Side-chain replacements in a minibinder against a Fido domain-containing protein

The binder covers a surface of helices and adjoining loops on its target, a Fido domain-containing protein from Bacilli. Aliphatic side chains and a phenylalanine lie there among acidic, basic and other polar residues. The binder, an 89-residue minibinder, meets this surface with its second and fourth helices.

Target sequence: MNEEMQPTFPDKYHLSRKESVYLLKKNIVELVYNAGKFEGLNTTLLQTEEIIKYNRANNVAVDDVLTVVNLKRGFELLLNDVQEPLLETSKRINRIVAAEDALFPGEIRTGGVEVSTIQSIYVPPMLTEDEVNNQYDEIMNQDISETEKALRLFLFISKNQIFWDGNKRTALLTANKIMFSQGLGLLSIPETKFAKFNELLSMYYNSNQSSNESKILSFMHEECIYGIRYL

Starting binder sequence: SELYERVKRAAPKSVLSPNERRIFDEKLEIHVNVWEDFGVDVDERELIAVVKSLLLDPDLDLAEKLARLRAFHREQLRQWLEEMARRNQ

All structures and outcomes described here are computed, and each verdict rests on a predicted interface rather than an experiment. Every round makes one replacement in the running best, which is initially the starting design, and only an improvement is carried forward.

The first round makes Asp37Ala in the binder's second helix, where the aspartate forms a salt bridge with target Arg73. Introducing it decreases the predicted affinity. The variant cannot be placed on the target with confidence, so its contacts are unknown, but the loss of the charge pair is a likely cause.

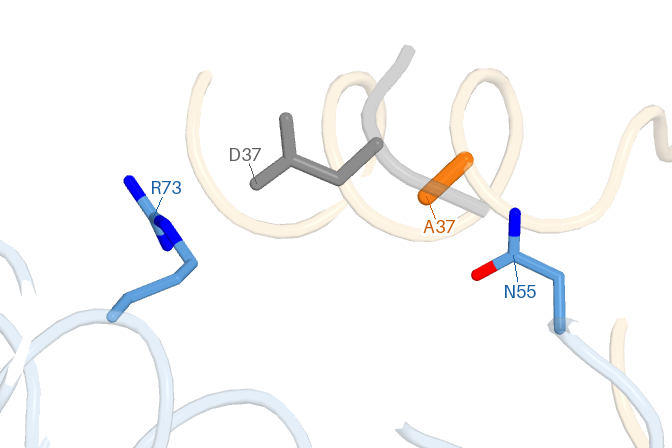
Asp37Ala beside target Asn55 and Arg73, with the old side chain in gray, the new one in orange and target residues in blue. These views use one predicted model apiece and draw its polar contacts as dashes; the text counts only contacts that most of the models share.

His73Arg replaces a histidine of the fourth helix that rests against target Leu66. This variant is predicted to bind worse. No reliable arrangement of the complex emerges, and one inference is that a long, charged side chain fits poorly where a compact ring meets a hydrophobic residue.

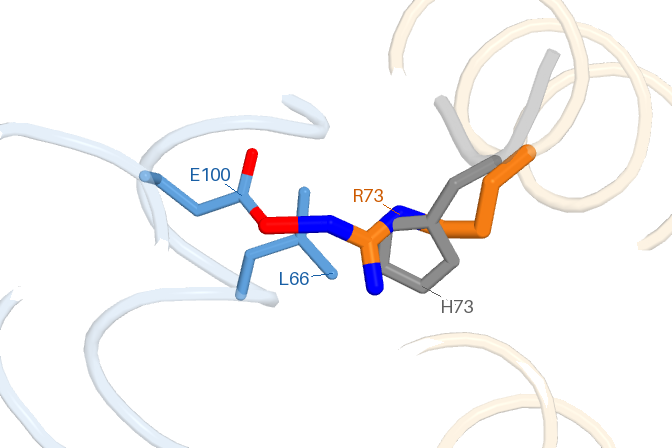
His73Arg with target Leu66 and Glu100.

In the second helix, Asn33Tyr enlarges a residue that lies against target Arg73. The variant's modelled binding parallels that of the running best. Tyrosine touches the same arginine and finds no further partner, which suggests that the site has room for a ring but little use for it.

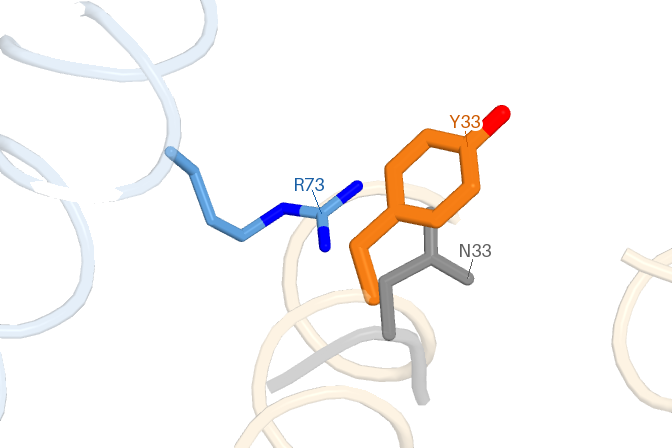
Asn33Tyr beside target Arg73.

Leu62Gln puts a polar amide in place of a fourth-helix leucine that touches target Phe104. Should it be adopted, the target is expected to be held about as tightly. Glutamine makes no persistent contact with the target, so this particular hydrophobic contact appears dispensable.

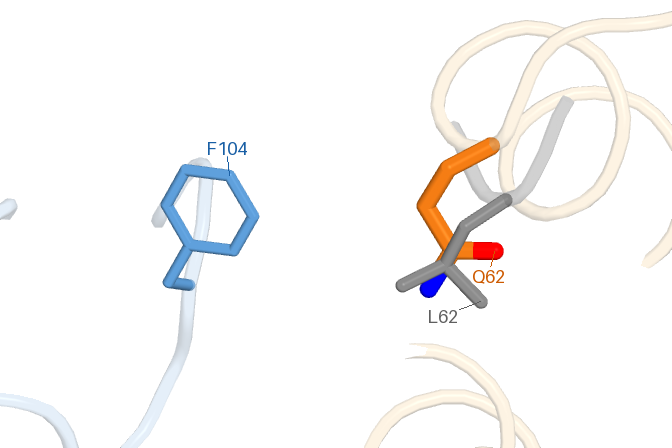
Leu62Gln near target Phe104.

Arg22Ala shortens a second-helix arginine that pairs with target Glu107 but also sits near the like charge of target Arg95. The replacement lowers the computed affinity. The binder's position becomes uncertain, which suggests that the salt bridge is worth more than the nearby repulsion costs.

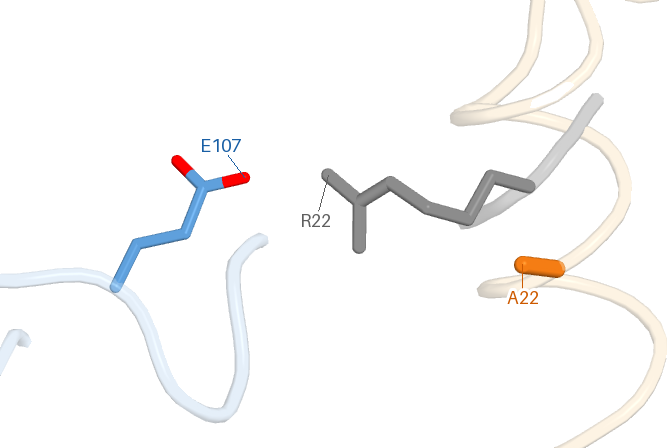
Arg22Ala with target Glu107.

Asp37Ser returns to the binder aspartate that pairs with target Arg73, this time with a small hydroxyl side chain. The interface is predicted to bind worse. As with alanine, no dependable complex is obtained. Both variants lack the carboxylate, so the position probably needs negative charge or reach that serine cannot supply.

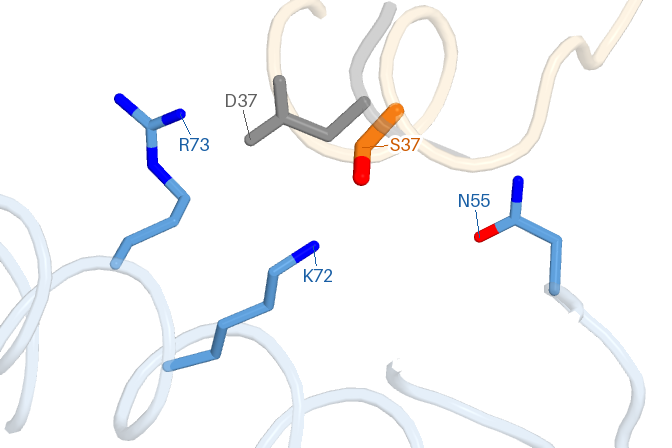
Asp37Ser among target Asn55, Lys72 and Arg73.

Ile30Leu moves the branch point of a second-helix side chain that nestles against target Arg95, Ile96 and Ala99. Predicted binding is on a par with the running best. Leucine only grazes those residues and target Arg73, so a close fit of the whole isoleucine side chain seems unnecessary.

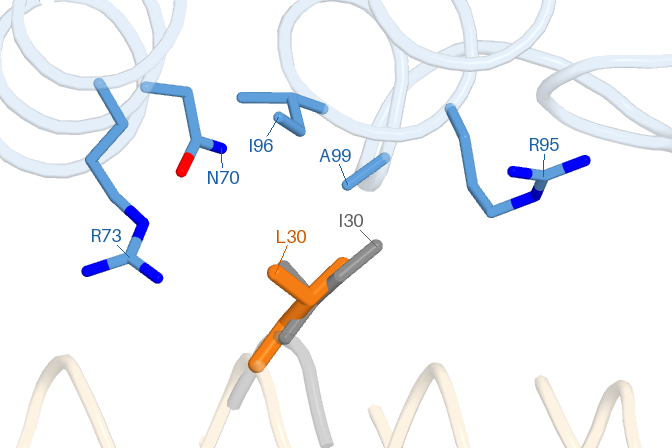
Ile30Leu with target Asn70, Arg73, Arg95, Ile96 and Ala99.

In the fourth helix, Leu81Met changes a residue in contact with target Ala57 and Val65. With methionine there, the target is expected to be held about equally tightly. The new side chain lies against target Val62, which binder Arg78 ceases to touch, and binder Asn33 gains a backbone hydrogen bond to target Arg73. These gains and losses appear to cancel.

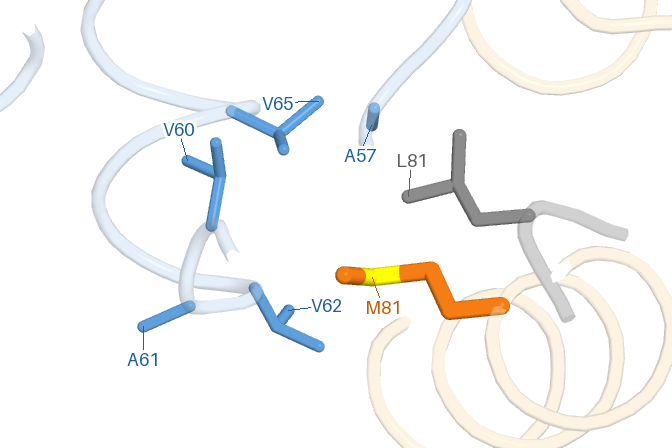
Leu81Met with target Ala57, Val60, Ala61, Val62 and Val65.

Leu77Ser places a small polar residue in the fourth helix where leucine meets target Leu66. Introducing it reduces the predicted affinity. The variant has no well-defined placement on the target, plausibly because serine offers too little nonpolar surface to cover this hydrophobic patch.

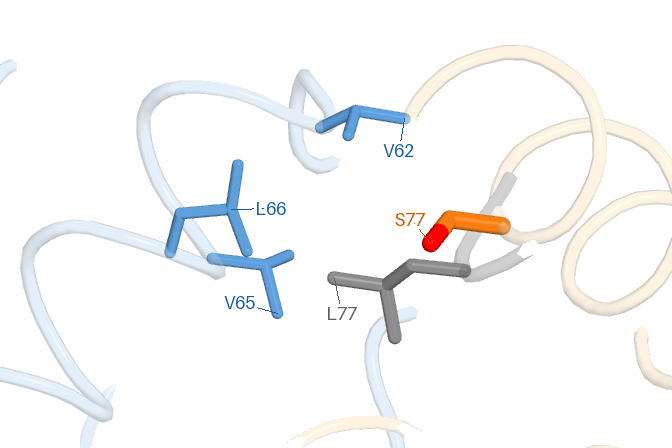
Leu77Ser facing target Val62, Val65 and Leu66.

Arg78Met removes the charge from the neighbouring binder residue, which leans on target Val62. For this variant, modelled binding is worse. The complex is too uncertain to inspect, and the old contact does not explain the result, since methionine should also suit a valine.

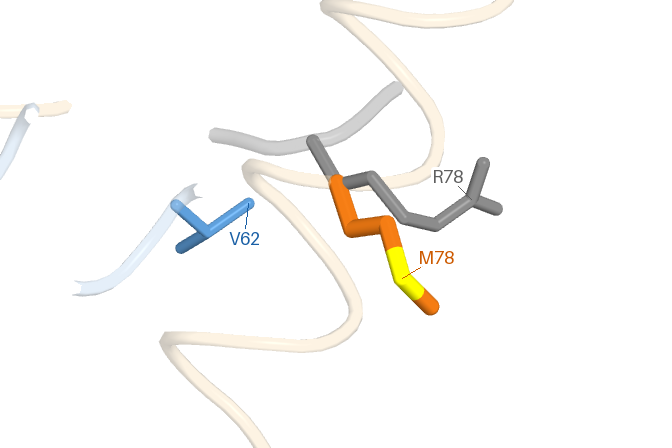
Arg78Met beside target Val62.

Leu77Val, still made on the starting design, exchanges the leucine against target Leu66 for a shorter, β-branched residue. The variant's predicted binding far outperforms the running best, and the replacement is carried forward. Valine touches both Val62 and Leu66 of the target, while binder Ala63 and Leu66 come to rest on target Phe104. In exchange, binder Ile30 leaves target Ala99, binder His31 loses its hydrogen bond to target Glu100, binder Arg74 leaves target Val62, and binder Glu26 nears the like charge of target Glu107. Such scattered changes suggest that a smaller side chain lets the helix settle differently, provided that, unlike serine, it remains hydrophobic.

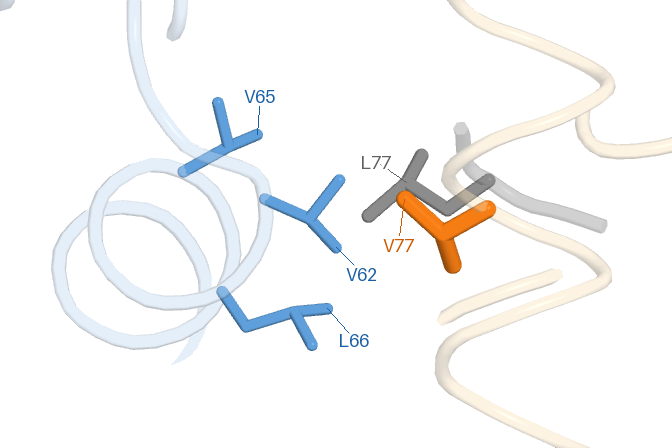
Leu77Val facing target Val62, Val65 and Leu66.

Phe38Leu removes a second-helix ring that now touches target Ile51, Asn55, Val65 and Val69. With this replacement the target is predicted to be held more tightly, and it joins Val77 in the running best. Leucine keeps only the contacts with the valines. Binder Arg74 regains target Val62 and pairs with target Glu100, and binder Trp80 reaches target Ala57, although binder Arg70 loses its salt bridge to target Asp63 and binder Val77 parts from target Leu66. The smaller residue may cover the hydrophobic centre while allowing its neighbours a better fit.

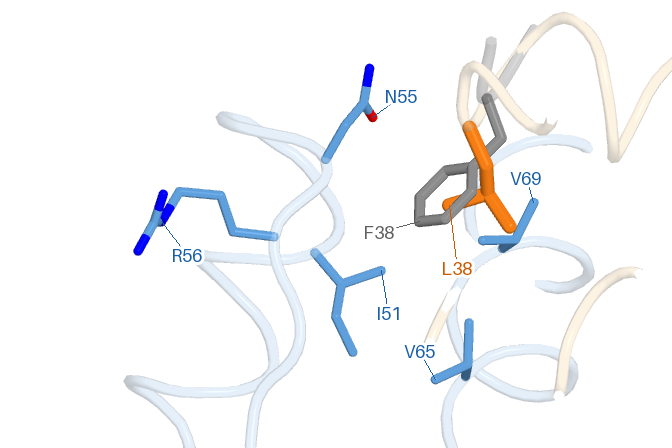
Phe38Leu with target Ile51, Asn55, Arg56, Val65 and Val69.

Arg74Leu replaces the fourth-helix arginine that now touches target Val62 and forms salt bridges with target Asp63 and Glu100. Introducing it decreases the computed affinity. Leucine merely brushes these residues and target Leu66, and binder Arg70 loses its hydrogen bond to the backbone of target Glu100. A short aliphatic side chain probably gives up the arginine's interactions without making a firm contact of its own.

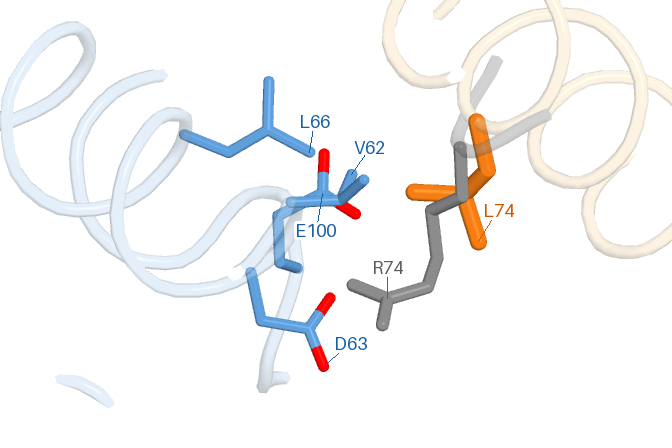
Arg74Leu among target Val62, Asp63, Leu66 and Glu100.

Near the end of the fourth helix, Asn88Gly removes a side chain that hydrogen bonds to target Asn58. The variant is predicted to bind much as before. Glycine has no lasting contact with the target, and the lost bond probably matters little because water can replace it at the edge of the interface.

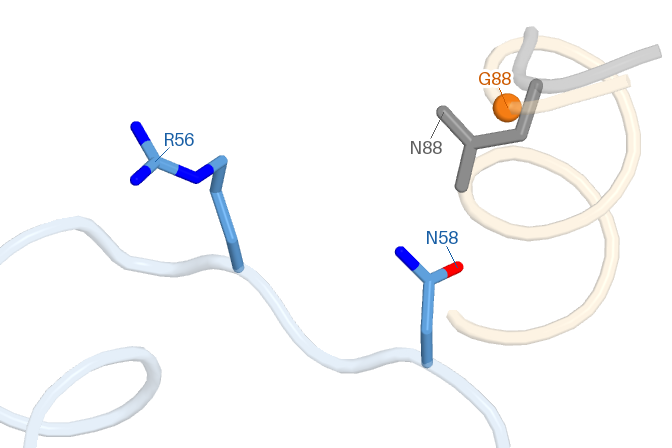
Asn88Gly near target Arg56 and Asn58.

Arg74Tyr puts an aromatic ring in place of the arginine that engages target Val62, Asp63 and Glu100. Its computed binding roughly matches the running best, which retains arginine. Tyrosine forms no salt bridges, but it stays against target Val62, and binder Arg70 pairs again with target Asp63. Set beside the leucine result, this suggests that the charge can be spared when packing is preserved and a neighbour compensates.

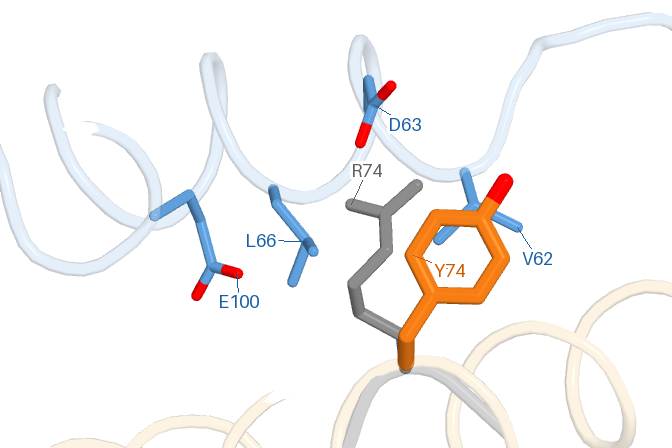
Arg74Tyr among target Val62, Asp63, Leu66 and Glu100.

Ile30Val trims one carbon from the binder residue lying against target Arg95 and Ile96. With valine, the target is expected to be held more tightly, and the variant becomes the running best. The contacts are unchanged and so do not explain the gain. Since leucine makes little difference here, slightly less bulk on a β-branched frame may be what helps.

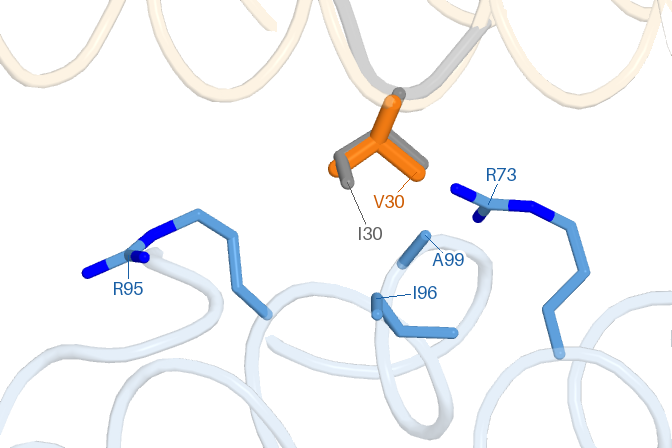
Ile30Val with target Arg73, Arg95, Ile96 and Ala99.

Leu38Val further shortens the binder side chain that covers target Val65 and Val69. Introducing it leaves the predicted affinity about the same, so leucine stays. Valine reaches only target Val69, while binder Asn33 draws away from target Arg73 and binder Trp80 from target Ala57. Avoiding the bulk of phenylalanine seems to matter more than the choice between these aliphatic residues.

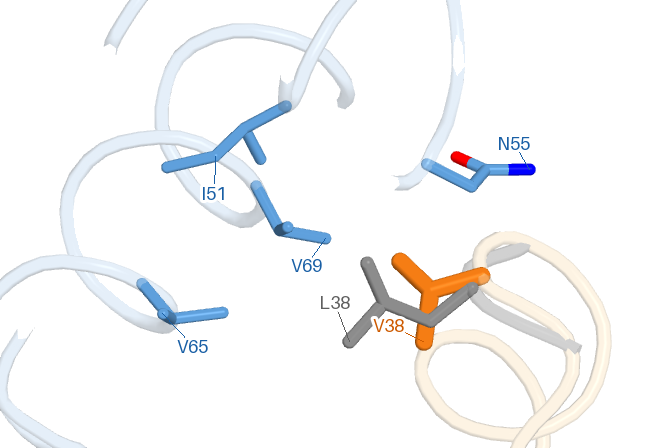
Leu38Val with target Ile51, Asn55, Val65 and Val69.

Met84Gln alters a fourth-helix residue that lies along Arg56 and Ala57 in a target loop. In the prediction, this variant binds about as well, and it is not carried forward. Glutamine hydrogen bonds to the backbone of target Ala57, apparently an even trade for the methionine's nonpolar contact.

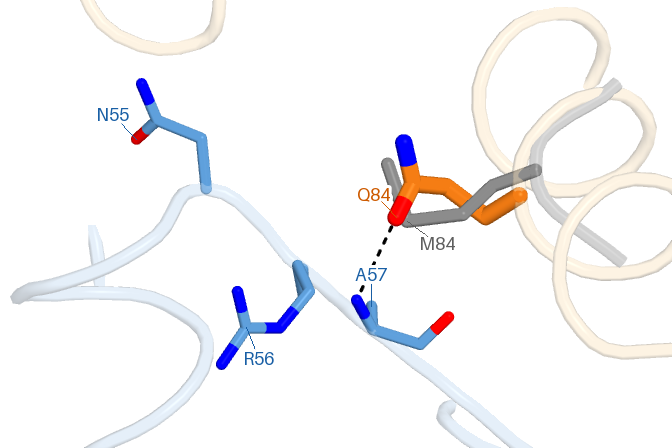
Met84Gln beside target Asn55, Arg56 and Ala57.

The highest-ranked design of the series combines Ile30Val, Phe38Leu and Leu77Val. Its interface is modelled with confidence, and it is predicted to bind far better than the starting design.

Final binder sequence: SELYERVKRAAPKSVLSPNERRIFDEKLEVHVNVWEDLGVDVDERELIAVVKSLLLDPDLDLAEKLARLRAFHREQVRQWLEEMARRNQ

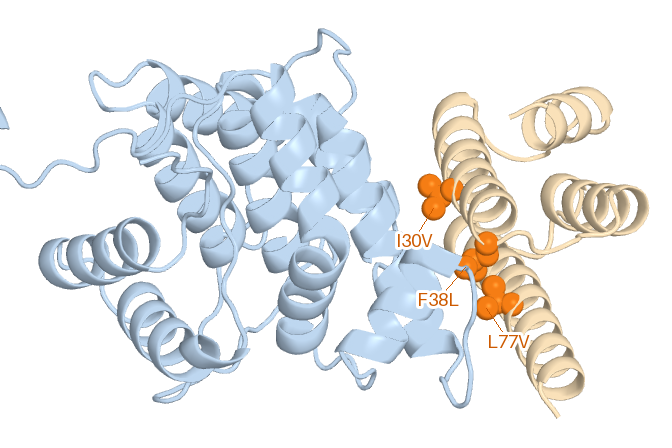
The whole final complex, with the target in pale blue, the binder in pale orange and the side chains that differ from the start as orange spheres.

Against this target, the predictions favor compact hydrophobic side chains at the centre of the interface. Valine at binder position 77, facing target Val62 and Leu66, gives the largest gain. Leucine or valine suits position 38, near target Val65 and Val69, and valine suits position 30, against target Arg95 and Ile96. Around this centre, they favor keeping binder Arg22 opposite target Glu107 and binder Asp37 beside the target's basic residues, its partner being Arg73 at the start and Lys72 in the final design. Binder His73 and Arg78 are also best retained, and position 74 accepts arginine or tyrosine, both of which stay in contact with target Val62.

Binder positions 33, 62, 81, 84 and 88 tolerate the one replacement tried at each. The predictions argue against stripping the charged side chains from positions 22, 37 and 78, placing arginine at 73 or leucine at 74, and reducing position 77 to a small polar residue.